# Side-chain recognition between a minibinder and a bacterial acetyltransferase

The target is a bacterial GCN5-related N-acetyltransferase, from a family of enzymes that transfer acetyl groups from acetyl-coenzyme A to their substrates.

Target sequence, possibly one domain of the protein: MPVREAEVRDADEICALIEEHARYEGNDTLTLDRAEMTKHLFGPEPKAWVLIAEPPGSNTVAGMAFCSWNFSTWEGRPGIWLDDLYVRPEYRRHGLGNELLAALRSRTDGRVEWDMQEGNERAAAFYAQLGAQPVPGWVRYRWSPGS

The site spans helices and neighboring loops, where charged side chains, notably arginines, lie beside small and nonpolar residues. A 94-residue minibinder meets it mainly through its second and third helices.

Starting binder sequence: LSLEKVARKEELRAQVRAVQAELLARLGVEVENDDPDLNFTPENYNDLSDAIEARIQTEEERELYRRYFRLLIQFYQVRYQIRQLAAAEAARRQ

This is the structural model for those sequences.
Amino acid sequence: MPVREAEVRDADEICALIEEHARYEGNDTLTLDRAEMTKHLFGPEPKAWVLIAEPPGSNTVAGMAFCSWNFSTWEGRPGIWLDDLYVRPEYRRHGLGNELLAALRSRTDGRVEWDMQEGNERAAAFYAQLGAQPVPGWVRYRWSPGS
Amino acid sequence: LSLEKVARKEELRAQVRAVQAELLARLGVEVENDDPDLNFTPENYNDLSDAIEARIQTEEERELYRRYFRLLIQFYQVRYQIRQLAAAEAARRQ
């Protein structure tokens, strides 16, 4: 299986993947606190979890799915929030994004949900090919940290 | 199965093919997605899109590319609806 659960040894690589994806999306200034991330992924009370993708026949980290558990009161069951899905460009011909999504779907009887930036038709086509549907009718509100 | 949805799926496939052909011709791209169900494979998921995006220079070309994806999304959505109707019909027969 090209997908495995992340371990504490992956913490630096996970931060690197997040920062790479942010740069690819136009945010060149993101620098994560490695110690803080390690605490939230692998500490005594983890708040998130990560799947790692490695191409077949390799132990090189090629991508990840960064997740947390959520809960749908209307379904009455837990599900998965996918916060970041990223495969390095040089490994995108191996189907690792599909493998990561399949692994998430197999881990819950509930829903798997994520956002994408409005107007990203290429990503929307990819998700639609896999049977995912947009969820209309909601607006996200946020209190920013330190507000 | 809804005959209207099957006919619409076939029409959308033809429109996707036509827009792809126009994009490839305008931009000189020799890679195409010729899968009968318009699926991208893991091996070529990005190859076509990256080749096109590297060559787009005008707003007309960019709009044609956006139209390509909008038609693809509609095709996949109708395909999903057909699969859901077929699954519901099978369940009612049990």

Each mutant is made from the best design so far and compared with it. All structures and binding outcomes here are computed, and none has been measured.

## Mutant 1: E43D

Glu43, in the binder's second helix, only grazes target Arg93. If you make E43D in this binder, predicted binding stays about where it is. Asp43 forms a hydrogen bond to Arg93 through its own backbone. Shortening a lightly engaged side chain while keeping its charge seems to matter little in this setting, and the starting design is retained.

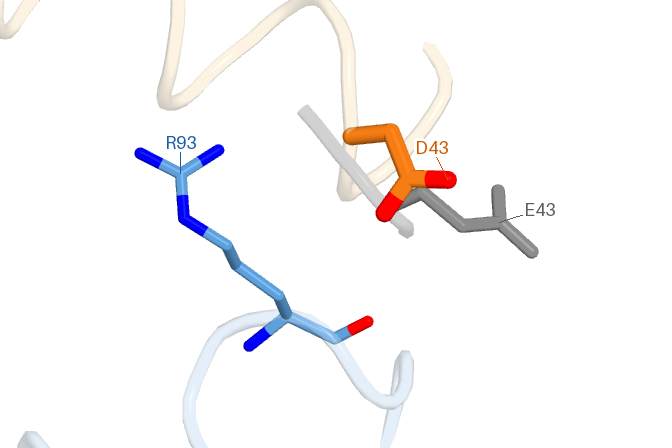
E43D beside target Arg93, with the old side chain in gray, the new one in orange and the target in blue. Only one of the repeated predictions is pictured each time, with dashes for its possible hydrogen bonds; a bond that most other predictions lack is treated as absent in the text.

## Mutant 2: Y76R

Tyr76, in the binder's third helix, rests against target Ala128 and Gln129 and hydrogen-bonds to the latter. Introduce Y76R and what you get is a steep decline in predicted binding. The mutant cannot be placed on the target with confidence, so its contacts are unknown. A flexible, charged arginine is probably a poor substitute for a ring that both covers a helix surface and offers a hydroxyl group. Tyr76 stays.

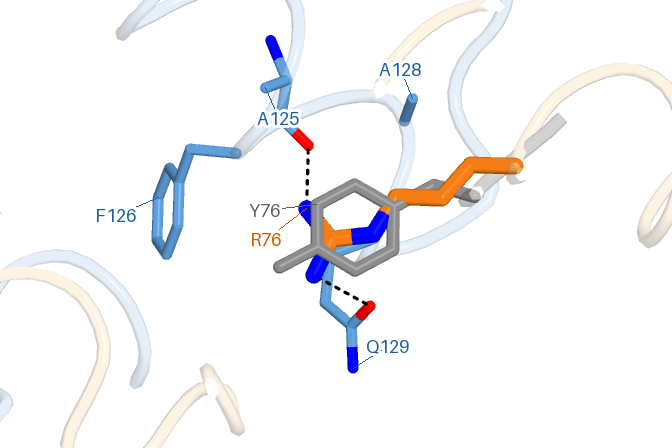
Y76R with target Ala125, Phe126, Ala128 and Gln129.

## Mutant 3: Y80H

One helical turn farther along, binder Tyr80 lies against target Gln133. Incorporating Y80H is expected to leave affinity essentially unaltered. The smaller histidine ring only brushes target Gly131 and Gln133, which suggests that close packing here contributes little. The mutation is not kept.

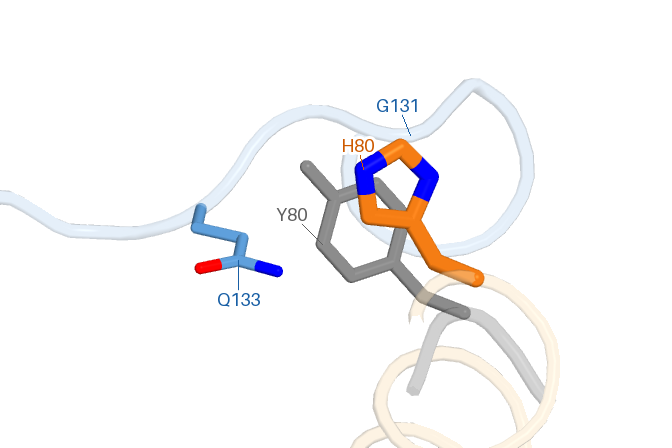
Y80H beside target Gly131 and Gln133.

## Mutant 4: P42W

Pro42, in the binder's second helix, touches Gly95 in a target loop. In models of the complex, the P42W mutant binds more favorably than the best design so far.

Trp42 reaches target Arg92, Gly97 and Phe126. Its broad indole ring plausibly buries surface that the compact proline leaves uncovered. Other contacts shift too: binder Glu43 gains packing with Arg92 and a hydrogen bond to the backbone of target His94, and binder Leu72 replaces Phe69 against target Ala125. The salt bridge from binder Asp47 to target Arg93 is lost. P42W is carried forward.

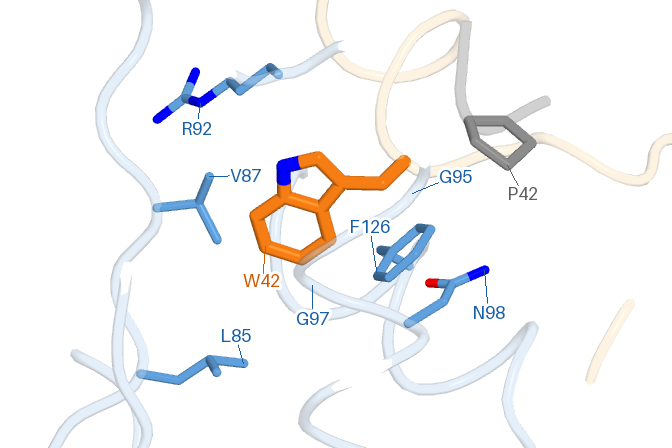
P42W among target Leu85, Val87, Arg92, Gly95, Gly97, Asn98 and Phe126.

## Mutant 5: E43L

Binder Glu43 now lies against target Arg92 and Arg93 and hydrogen-bonds to the backbone of Arg93, His94 and Gly95. The binder is changed by E43L, and what follows for predicted binding is severe impairment.

Leu43 finds no stable contact, and the binder adopts a different pose. A carboxylate can accept hydrogen bonds from backbone amides, whereas a leucine side chain cannot, so the mutation probably removes an anchor to this loop. It is discarded.

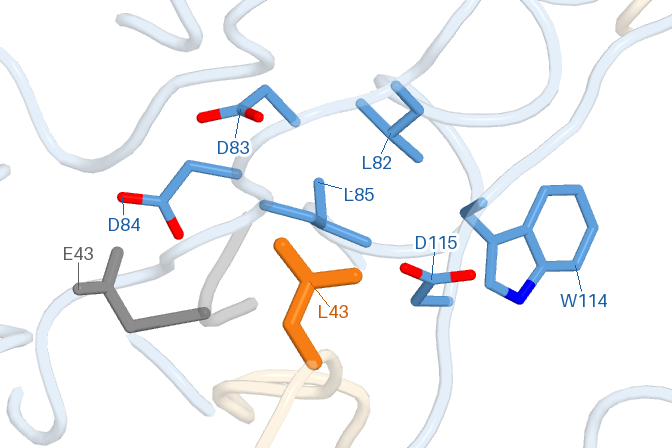
E43L, with the old binder laid onto the new pose and target Leu82, Asp83, Asp84, Leu85, Trp114 and Asp115 drawn.

## Mutant 6: Y80S

Binder Tyr80 now covers target Gly131 and Gln133. If you make Y80S, modelled binding holds roughly steady. Ser80 keeps only a glancing contact with Gln133, while binder Glu43 gains packing with target Gly95. Even the ring appears dispensable here, but removing it brings no advantage, and tyrosine remains.

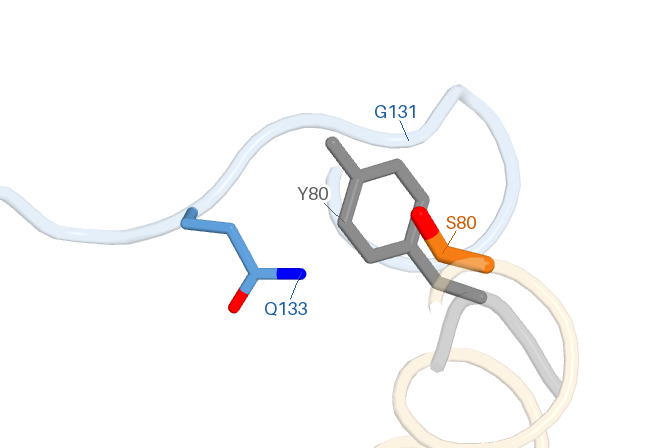
Y80S beside target Gly131 and Gln133.

## Mutant 7: N39D

Asn39, in a binder loop, is in marginal contact with target Gln129. Introduce N39D and you get no appreciable shift in predicted binding. Asp39 is just as loosely engaged, so its charge seems to find no useful partner. Binder Trp42 loses contact with target Arg92, and binder Glu43 loses its bond to the target's His94 backbone, without evident net cost. Asn39 is retained.

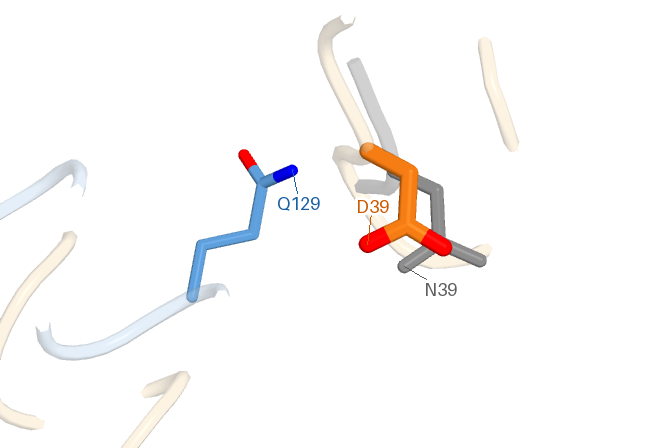
N39D beside target Gln129.

## Mutant 8: F69L

Phe69, in the binder's third helix, sits against Glu121 and Arg122 on a target helix. Incorporating F69L is predicted to boost affinity.

Leu69 touches the same residues, so its own contacts do not explain the gain. The smaller side chain may let the helices settle together more comfortably. Binder Arg70 now packs against Glu121, while binder Glu43 meets target Gly95 and trades a hydrogen bond to the backbone of His94 for one to that of Leu96. F69L joins P42W in the best design so far.

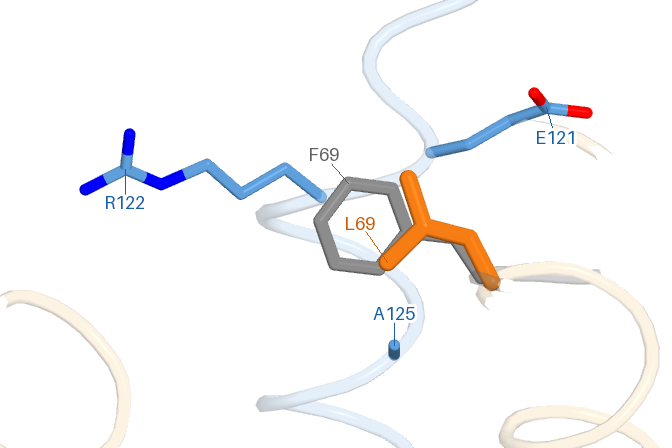
F69L with target Glu121, Arg122 and Ala125.

## Mutant 9: Y80N

Binder Tyr80 still rests on target Gly131 and Gln133. In the modelled complex, the Y80N mutant binds about as favorably as the best design so far. Asn80 hydrogen-bonds to the backbone of target Ala128. That bond may offset the lost packing, although the tolerance of serine suggests that neither matters much. The mutation is set aside.

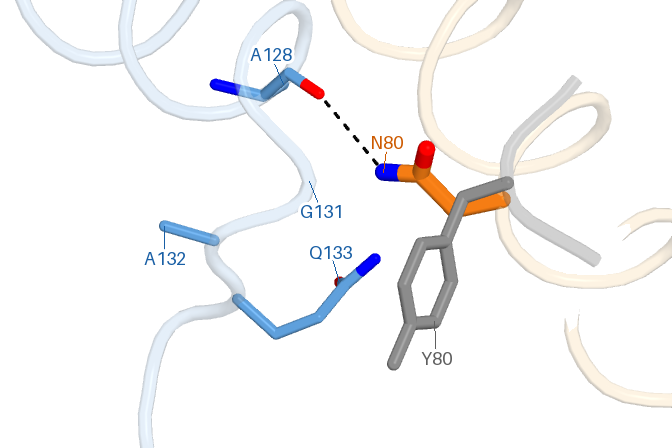
Y80N with target Ala128, Gly131, Ala132 and Gln133.

## Mutant 10: Y80H

The binder is changed by Y80H, replacing the tyrosine against target Gly131 and Gln133, this time with Trp42 and Leu69 present. What follows for computed binding is no clear net effect. His80 preserves both contacts and appears to be an adequate substitute, but Tyr80 stays.

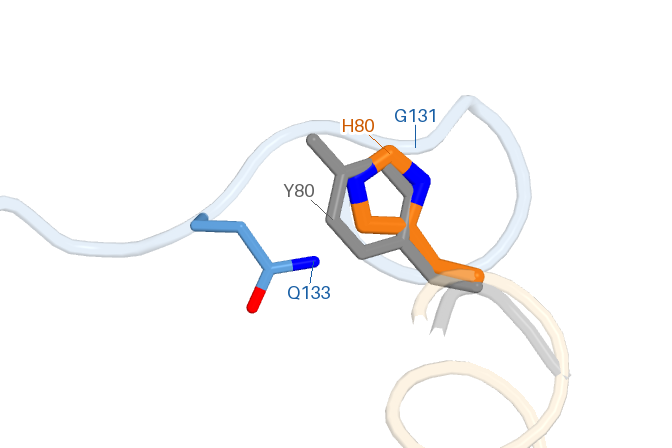
Y80H next to target Gly131 and Gln133.

## Mutant 11: D47E

Asp47, in the binder's second helix, now only skims target Arg93. If you make D47E, predicted binding stays put. Glu47 has no persistent target contact. Elsewhere, binder Asn39 gains packing with target Gln129, and binder Tyr76 loses it with target Ala125. Position 47 probably has little to lose in this arrangement, and aspartate is kept.

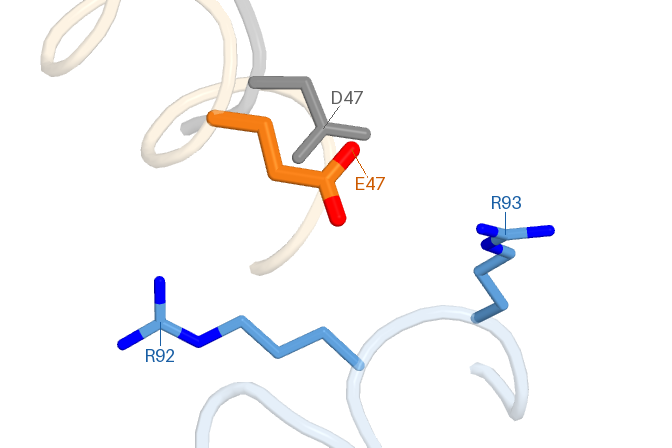
D47E with target Arg92 and Arg93.

## Mutant 12: E43D

With Trp42 and Leu69 in place, binder Glu43 packs against target Arg92 and Gly95 and hydrogen-bonds to the backbone of Gly95 and Leu96. Introduce E43D and what you get is a large improvement in predicted binding.

Asp43 keeps the Arg92 contact and the bond to Gly95, and new interactions appear along the binder's second helix. Asn46 packs against Arg92, Asp47 forms a salt bridge with it, and Asp50 hydrogen-bonds to target Tyr24. An anchor shorter by one methylene group may bring this helix into better register with the target.

The same mutation is neutral in the starting design, so its value apparently depends on P42W, F69L or both. E43D is carried forward.

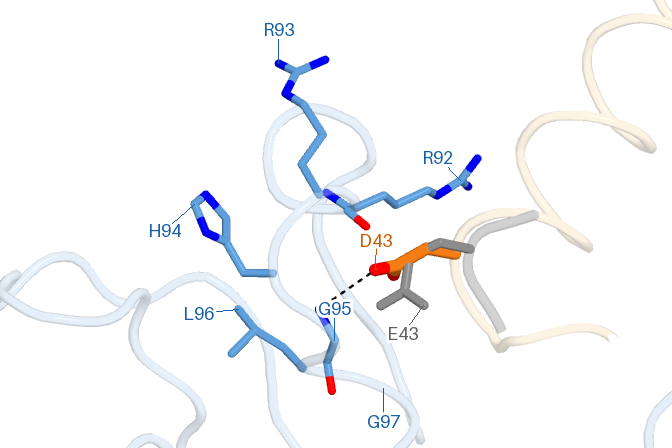
E43D beside the target segment from Arg92 to Gly97.

## Mutant 13: D47E

Binder Asp47 is now paired with target Arg92 in a salt bridge. Incorporating D47E is expected to reduce affinity.

Glu47 holds no lasting contact. Binder Asn46 also parts from Arg92, and binder Asp50 loses its bond to target Tyr24, although binder Asp43 gains contact with target Arg93. Since the charge is unchanged, length is the likely problem: the extra methylene, harmless when there is no bridge to disturb, now seems to misplace the carboxylate. Asp47 stays.

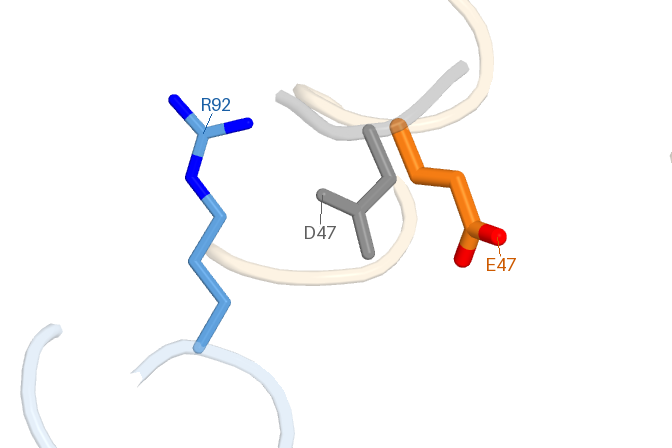
D47E beside target Arg92.

## Mutant 14: Y65S

Tyr65, in the binder's third helix, has only slight contact with target Arg122. In models of the complex, the Y65S mutant binds less favorably than the best design so far.

Ser65 makes no stable target contact, and the binder residues around Arg122 rearrange. Asn46 loses its hydrogen bond to the arginine, Glu53 loses its salt bridge, and Ser49 exchanges packing for a hydrogen bond. New contacts from binder Asn39 to target Gln129 and binder Asp43 to target Arg93 do not compensate. The tyrosine may act as a wall that keeps Arg122 and its partners aligned, and it is retained.

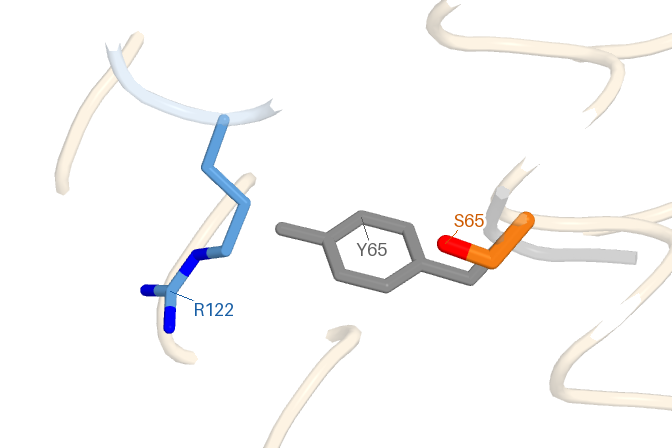
Y65S beside target Arg122.

## Mutant 15: Y80H

In the design carrying Asp43, binder Tyr80 continues to lie on target Gly131 and Gln133. The binder is changed by Y80H, and predicted binding shows no net response. His80 maintains both contacts, so the adjustment of the second helix seems not to have made this position more selective. Tyrosine is kept.

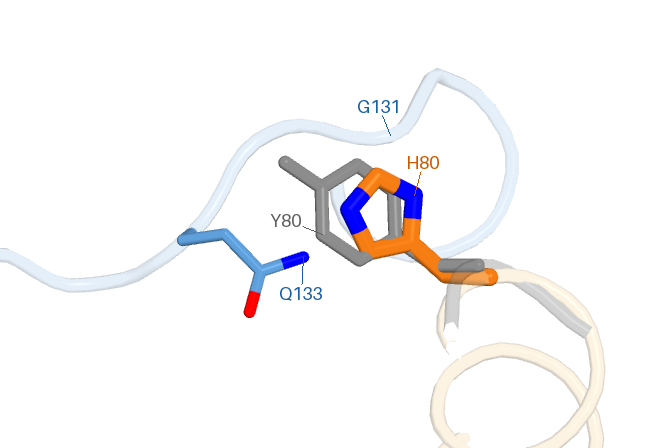
Y80H with target Gly131 and Gln133.

## Mutant 16: Y80F

Y80F removes the hydroxyl from the binder ring that touches target Gly131 and Gln133. If you make this mutation, computed binding remains much the same. Phe80 packs against the same residues, implying that the hydroxyl adds little. The best design so far is unchanged.

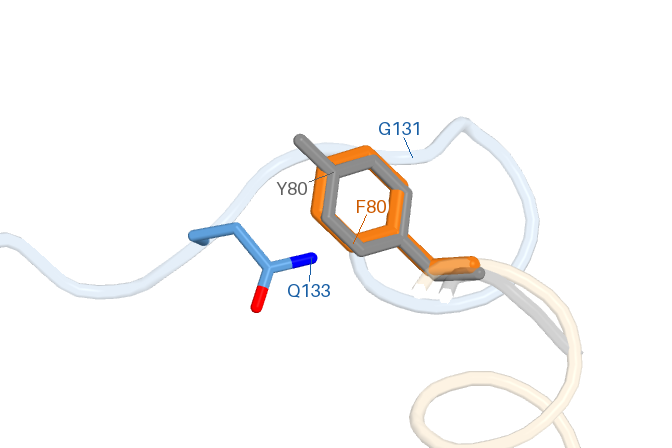
Y80F beside target Gly131 and Gln133.

## Mutant 17: D50N

Asp50, in the binder's second helix, forms salt bridges with target Arg92 and Arg122, and both touches and hydrogen-bonds to target Tyr24. Introduce D50N and the result is a decline in predicted binding.

Asn50 has only a hydrogen bond to Arg122. Arg92 also loses its packing with binder Asn46 and its bridge to binder Asp47, which turns to target Arg93. Binder Asp43 gains contact with Arg93, and binder Trp42 shifts from target Val87 to Leu101. Because asparagine is nearly the same size as aspartate, the negative charge is probably what organizes this network. Asp50 stays.

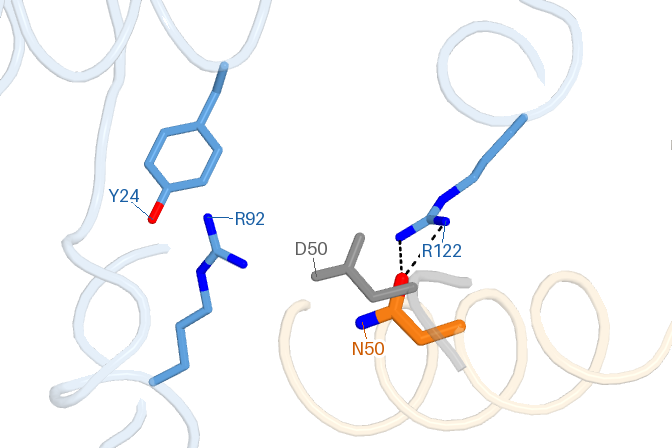
D50N with target Tyr24, Arg92 and Arg122.

## The best design of the series

Mutant 12, carrying P42W, E43D and F69L, ranks highest and is predicted to bind far better than the starting design. Its interface is modelled with confidence.

Final binder sequence: LSLEKVARKEELRAQVRAVQAELLARLGVEVENDDPDLNFTWDNYNDLSDAIEARIQTEEERELYRRYLRLLIQFYQVRYQIRQLAAAEAARRQ

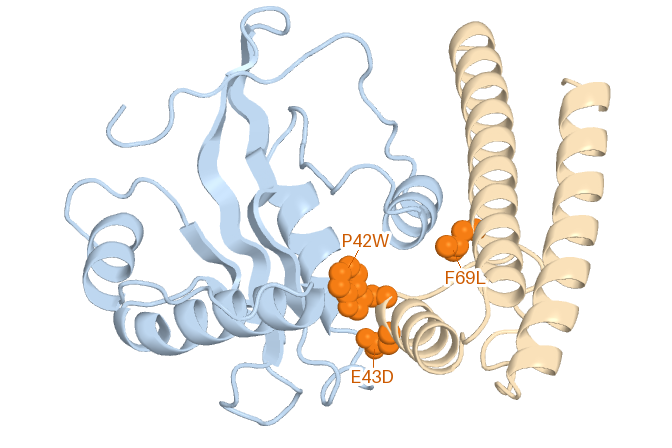
The whole final complex, with the target in pale blue, the binder in pale orange and the side chains that differ from the start as orange spheres.

## What this target wants from a binder

The predictions favor a large aromatic residue at binder position 42, where tryptophan ultimately lies against target Leu85, Val87, Gly97 and Phe126. Along the same helix, they favor short acidic side chains: Asp43 to hold the target backbone at Gly95, Asp47 to pair with Arg92, and Asp50 to link Arg92, Arg122 and Tyr24. Binder Tyr45, Asn46, Ser49 and Glu53 also surround Arg122, although no mutant tests them directly.

On the binder's third helix, the models prefer leucine to phenylalanine at position 69, against target Glu121 and Arg122. They favor keeping Tyr76 over target Ala125, Ala128 and Gln129, and Tyr65 as a likely support for the Arg122 network. Position 80 is permissive, with histidine, serine, asparagine and phenylalanine each performing about as well as tyrosine.

The largest predicted penalties come from leucine at binder position 43 and arginine at 76. Once the acidic network is in place, the predictions also argue against lengthening Asp47, neutralizing Asp50 or cutting Tyr65 back to serine.